Q: What chemical problem does this site pose?

A: The target, an effector binding domain-containing protein from Halobacillus, mixes aromatic and aliphatic side chains with charged ones. A binder has to cover the greasy surface while accommodating those charges, and this 64-residue minibinder approaches it mainly with its first helix. The structures and outcomes here are all computed predictions, not measurements.

Q: Here is the target: MEIITLPEWKAACRRWEGGYTALSDLKGLIEGVMEEIIGSADLEHVSEQWGFSYHTRADGFVHYSGFQVDESVEIPSTMSIQTIPEQTYLHVQHLKEKNVADTYTAVYQWFKNTGRQPHREPGVEYYDDLPIKFEKYLVPRKMDHHDFDIYIPLQQRDY

And the starting binder, our first baseline: MSEKEIVEELLRIIFREQSILVSYGIYIFFSDDDDEEEKEEIEEEIEILSEILEILMKIREELK

Would Tyr27→His with Leu53→Phe bind better or worse than that baseline?

A: Worse, by prediction. The binder's Tyr27 packs against the target's His94, Val100, His146 and Phe148. Histidine keeps Phe148 but turns to Glu135, Tyr137 and Arg141. On the binder's second helix, Phe53 settles against target Ala58 and Asp59. Neither swap can be blamed alone.

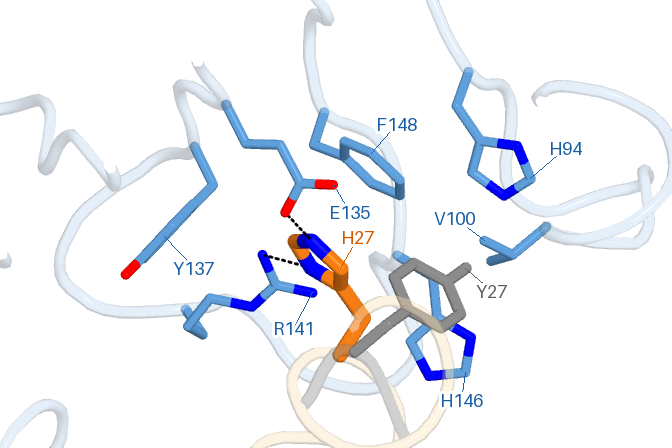
Tyr27→His near target His94, Val100, Glu135 and Phe148, with the old side chain gray, the new one orange and target residues blue. Dashes in these pictures mark polar contacts in a single prediction; the text follows the consensus of the predictions, so the two can differ.

Q: What would you anticipate from Arg16→Ile, Val22→Pro and Ser31→Gly?

A: A predicted decline. Ile16 touches more of the target helix around Tyr104, but Pro22 loses target Tyr20 and Leu23. The pose shifts, breaking the salt bridge from binder Arg12 to target Asp129. Proline lacks a backbone NH and may disturb the helix.

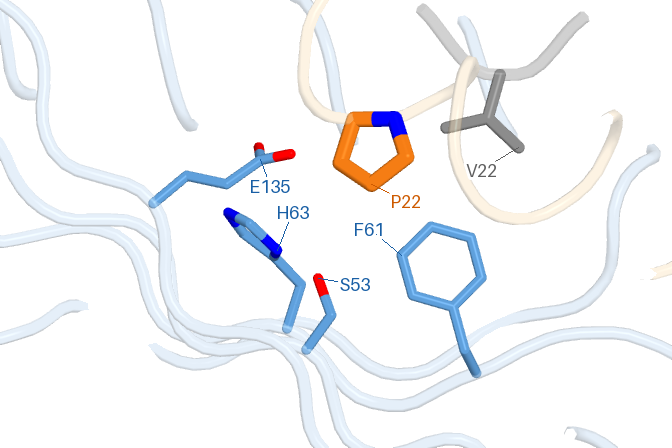
Val22→Pro near target Phe61 and His63, with the old binder laid onto the new pose.

Q: What do Arg16→Tyr, Gln18→Glu and Phe29→Trp do to affinity?

A: They lower it sharply in the model. Tyr16 gains a hydrogen bond to target Thr105, Glu18 stays on target Tyr20, and Trp29 adds target Leu23. Losses elsewhere may outweigh this: binder Ile20 leaves target Tyr108, and binder Ile26 leaves target Leu26.

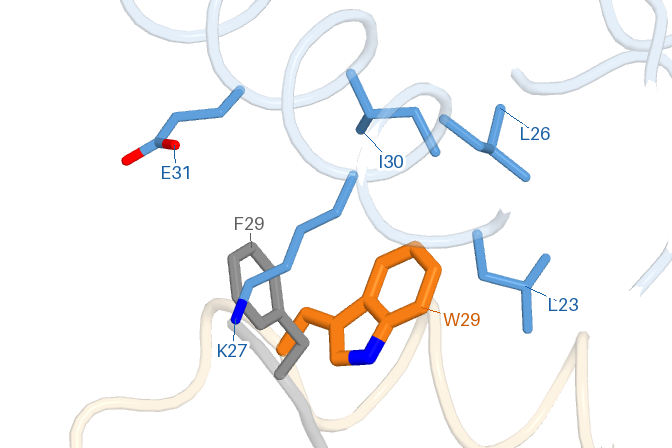
Phe29→Trp near target Leu23, Leu26 and Lys27.

Q: Would Arg16→Gln, Phe29→Arg and Leu53→Val bind better or worse?

A: Predicted binding is worse. Gln16 keeps target Tyr108, Val53 stays marginal, and Arg29 forms a salt bridge with target Glu31. Binder Ile26 again loses target Leu26, and an exposed ion pair may be poor compensation for nonpolar packing.

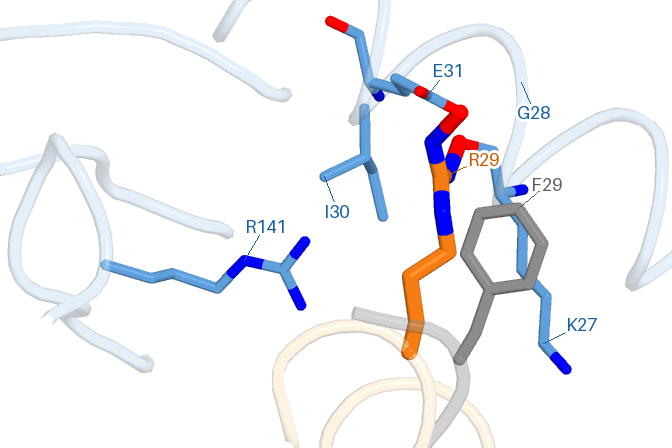
Phe29→Arg near target Lys27 and Glu31.

Q: What would you expect of Ser23→Glu with Ile46→Val?

A: A steep predicted decline. The binder's Ser23 hydrogen-bonds to target Lys133 and Glu135. Glutamate loses both bonds and puts its negative charge beside Glu135, so repulsion is a likely cause. Val46, on the second helix, still reaches target Tyr20 and Thr21.

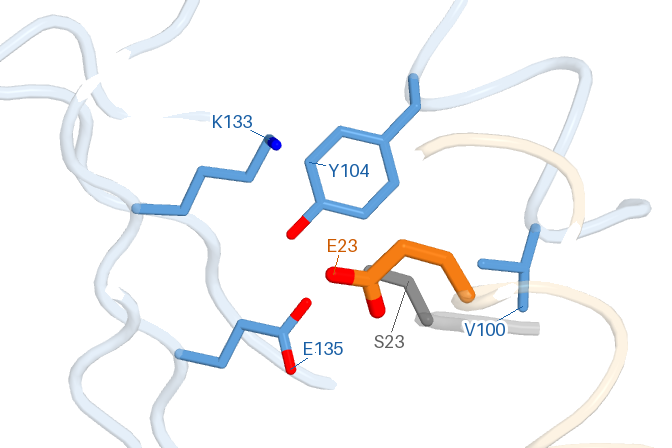
Ser23→Glu near target Tyr104, Lys133 and Glu135.

Q: How do Phe15→Met and Phe30→Glu affect affinity?

A: Predicted affinity falls greatly, and the variant cannot be placed reliably on the target. In the baseline, Phe15 rests on target Ala58 and Tyr127, and Phe30 on target Ile30, Glu31, Met34 and Arg141. An acid might be unwelcome beside Glu31, but there are no dependable new contacts to confirm it.

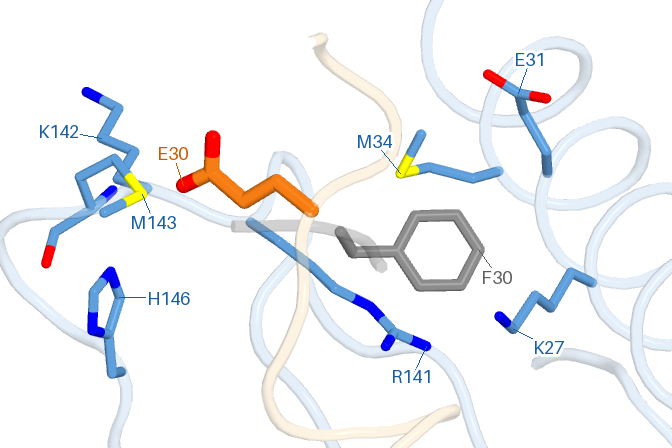
Phe30→Glu near target Glu31, Met34 and Arg141, with the variant laid onto the earlier pose.

Q: Is Ile20→Val with Phe29→Leu better or worse than the baseline?

A: Far worse, as modelled. The binder's Ile20 spans target Ala101, Tyr104 and Tyr108, and valine, a carbon shorter, misses Tyr108. Leu29 keeps target Lys27 and adds Leu23, while binder Ser23 loses its bond to target Glu135. Even conservative swaps seem able to loosen the fit.

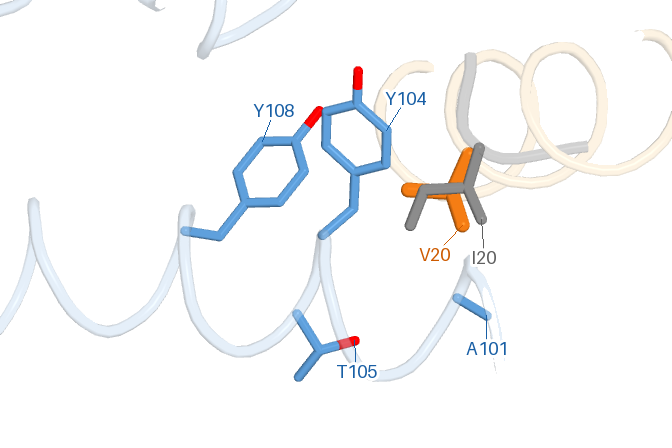
Ile20→Val near target Ala101, Tyr104 and Tyr108.

Q: What do you anticipate for Arg12→Tyr, Ile46→Val and Glu47→Asn?

A: A large computed decline. Tyr12 still lies against target Asp129 but has no positive charge for the salt bridge. Val46 loses target Thr21, which Asn47, like the glutamate before it, only grazes. The lost ion pair is a plausible contributor.

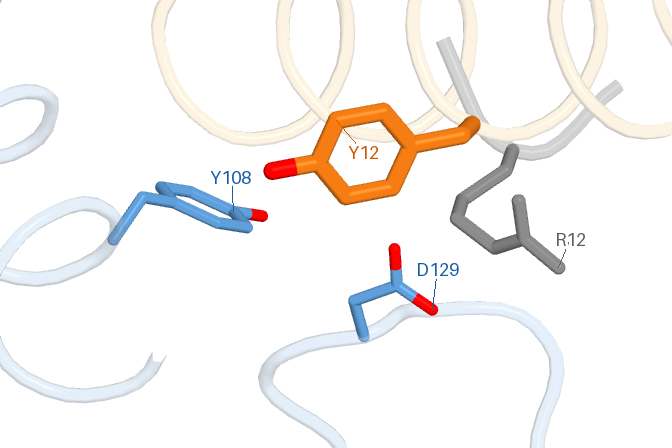
Arg12→Tyr near target Tyr108 and Asp129.

Q: What do Gln18→Met and Tyr24→Glu do to affinity?

A: They raise it in the prediction, and this pair becomes the baseline. The partners stay the same: target Tyr20 for Met18, target Val100 for Glu24. Methionine may suit an aromatic face better than an amide does. Elsewhere, binder Ile26 gains target Tyr137, binder Phe29 gains target Ile30, and the backbone of binder Arg16 bonds to target Asp128. The credit cannot be divided between the swaps.

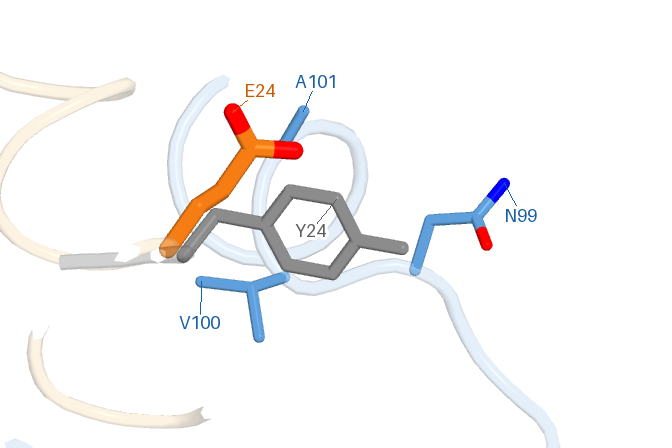
Tyr24→Glu near target Asn99, Val100 and Ala101.

Q: Would Arg12→Thr, Ser31→Gln and Met57→Leu bind better or worse than this baseline?

A: The prediction is worse. Short, neutral Thr12 hardly reaches target Asp129, so the salt bridge goes. Gln31, in the binder's loop, adds a hydrogen bond to target His146, apparently too little to compensate. Position 57 stays peripheral.

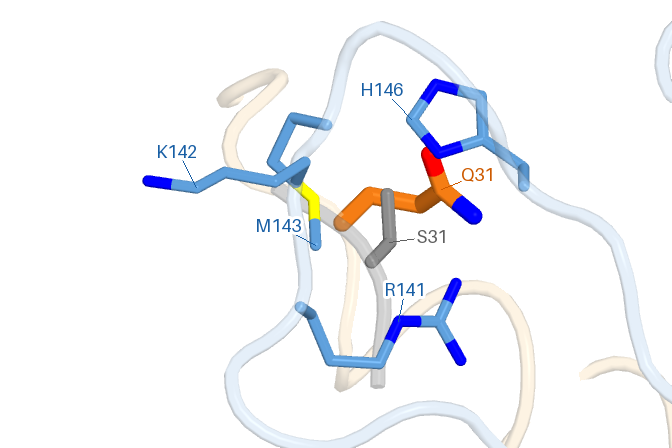
Ser31→Gln near target Met143 and His146.

Q: What outcome would you expect from Phe29→Tyr, Ser31→Gln and Glu47→Gln?

A: Essentially no predicted change, so the baseline stays. Tyr29 gives up target Leu23, Leu26 and Ile30 but hydrogen-bonds to Glu31. Gln31 bonds to target His146, and Gln47 remains at the fringe. Binder Ser19 loses its bond to target His55. Gains and losses seem to cancel.

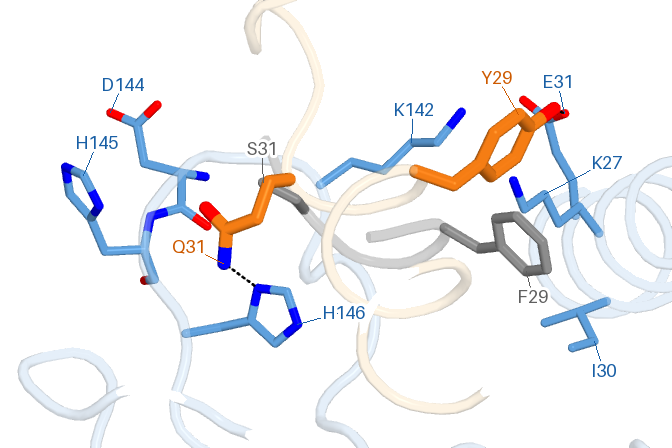
Phe29→Tyr and Ser31→Gln near target Lys27, Glu31 and His146.

Q: What happens to affinity with Tyr27→Ser and Arg60→Lys?

A: Nothing meaningful in the model, and neither swap is kept. Ser27 retains target Phe148 while dropping His94, Val100 and Asp147, and binder position 60 has no lasting contact either way. The contacts don't explain why losing the ring costs so little, but they caution against blaming its loss for the earlier histidine result.

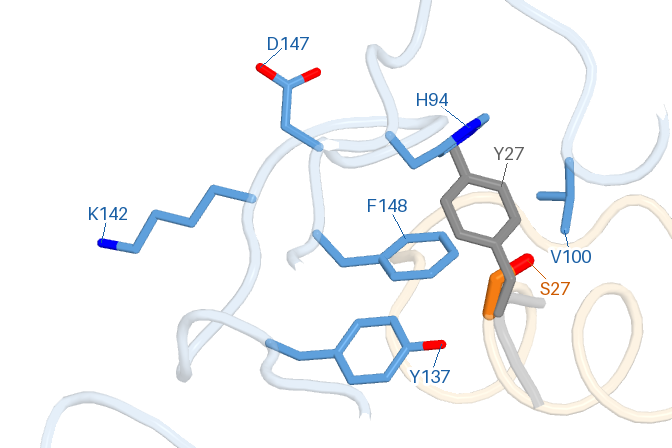
Tyr27→Ser near target His94, Val100, Asp147 and Phe148.

Q: Would Arg12→Tyr with Glu47→Leu bind better or worse?

A: Much worse, by prediction. Tyr12 again touches target Asp129 without pairing charges. Leu47 gains target Thr21 as binder Ile46 loses it. Every round replacing Arg12 has declined, which points to the salt bridge, though other swaps always came along.

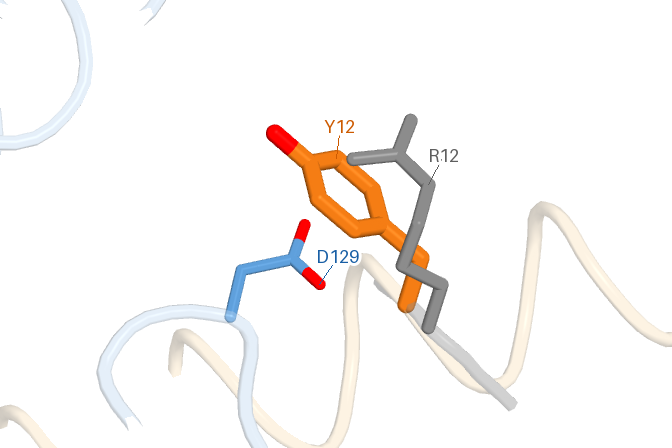
Arg12→Tyr beside target Asp129.

Q: What would you anticipate from Ser19→Gly, Val22→Ala and Phe30→Gln?

A: A predicted improvement, and all three swaps enter the baseline. Gly19 surrenders hydrogen bonds to target His55, Asp128 and Lys133. Ala22 keeps target Tyr20 and Phe61, while Gln30 holds target Ile30 and Tyr137 but releases Met34, Gln49 and Val139. Meanwhile binder Ile26 gains target His63, and binder Ile46 gains target Leu23. Smaller side chains may let the helix seat better, although the contacts explain the gain only in part.

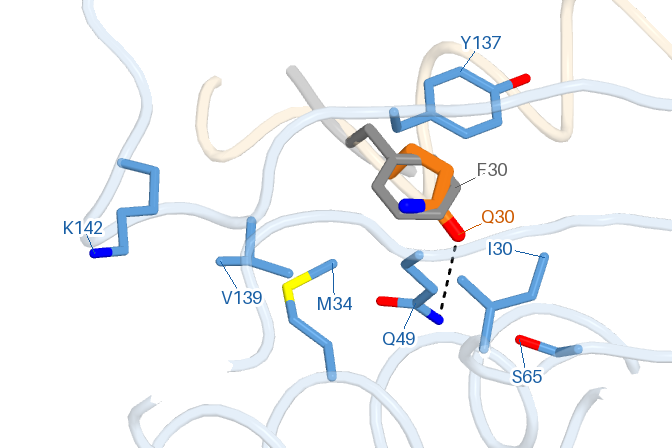
Phe30→Gln near target Ile30, Met34 and Tyr137.

Q: What do Met18→Ile, Phe29→Trp and Ser50→Pro do to affinity?

A: They cut predicted affinity heavily. Ile18 keeps target Tyr20, but Trp29 loses target Leu26 and Ile30, and binder Ile26 loses target His63. Pro50 may distort the second helix, where Ile46 slips off target Tyr20.

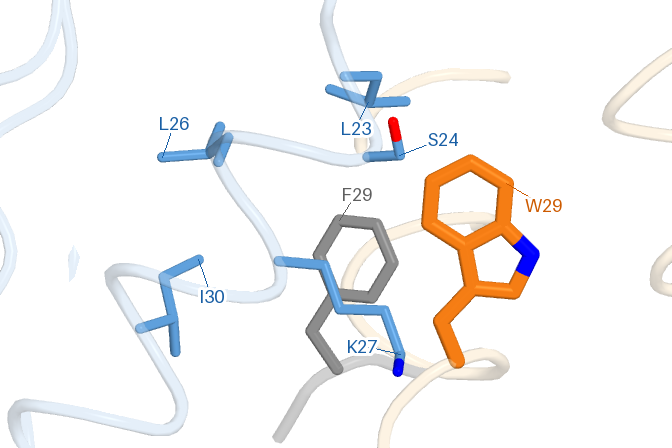
Phe29→Trp near target Leu23, Leu26, Lys27 and Ile30.

Q: Is Phe15→Arg with Phe29→Tyr better or worse than the baseline?

A: Worse in the model. Arg15 keeps target Ala58 and Tyr127 and bonds to the Ala58 backbone. Tyr29 keeps phenylalanine's partners and bonds to the backbone of target Ser24. Binder Ile26 loses target Tyr137. Perhaps the new bonds don't repay the cost of stripping water from polar groups.

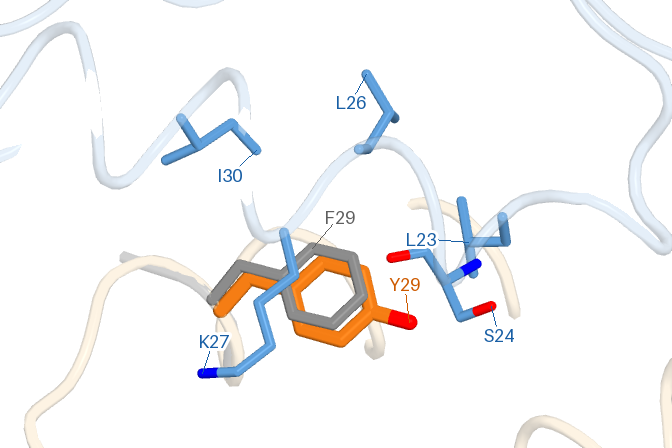
Phe29→Tyr near target Leu23, Ser24 and Ile30.

Q: What would you expect from Glu24→Val, Gln30→Asp and Asp34→Pro?

A: A severe predicted decline. Val24 adds target Ala101, but Asp30 leaves target Ile30 and Tyr137, and Pro34 in the loop makes no stable contact. The pose shifts, and binder Ile26 loses target Ile30, Phe61 and His63. Both acids tried at binder position 30 accompany large drops, suggesting that negative charge fits poorly there.

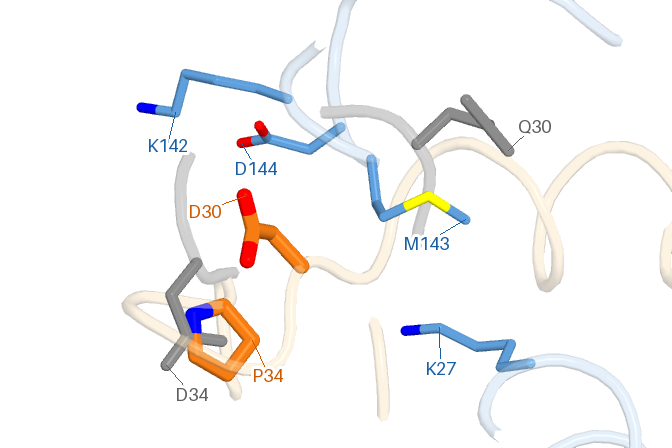
Gln30→Asp and Asp34→Pro near target Lys27, Met143 and Asp144, with the old binder laid onto the new pose.

Q: Which design comes out best overall?

A: The one carrying Gln18→Met, Ser19→Gly, Val22→Ala, Tyr24→Glu and Phe30→Gln. It is predicted to bind better than the start, with a confidently modelled interface.

Its sequence is: MSEKEIVEELLRIIFREMGILASEGIYIFQSDDDDEEEKEEIEEEIEILSEILEILMKIREELK

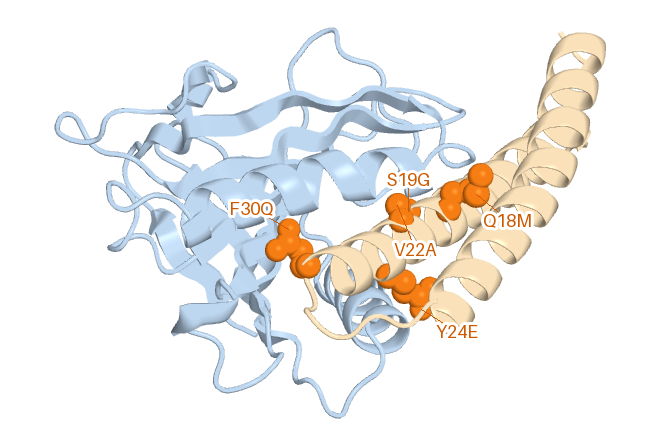
The whole final complex, with the target pale blue, the binder pale orange and side chains that differ from the start as orange spheres.

Q: So what does this target want from a binder?

A: The predictions favor a helix with a well-fitted nonpolar face, though the swaps came in groups and each preference is an inference. Binder Ile26 sits centrally, against target Leu26, Ile30, Phe61, His63 and Tyr137. Around it, the favored pairings are binder Phe29 on target Leu23 and Ile30, binder Ile20 on target Tyr108, binder Phe15 on target Ala58 and Tyr127, and binder Met18 and Ile46 on target Tyr20. At the edge, binder Arg12 supplies a positive charge for target Asp129.

The best design has small residues at binder positions 19, 22 and 23, glutamate at 24 and neutral glutamine at 30, while 27 tolerates serine. The predictions argue against acids at 23 or 30, tryptophan at 29, proline within either helix, and giving up nonpolar packing just to add a polar contact.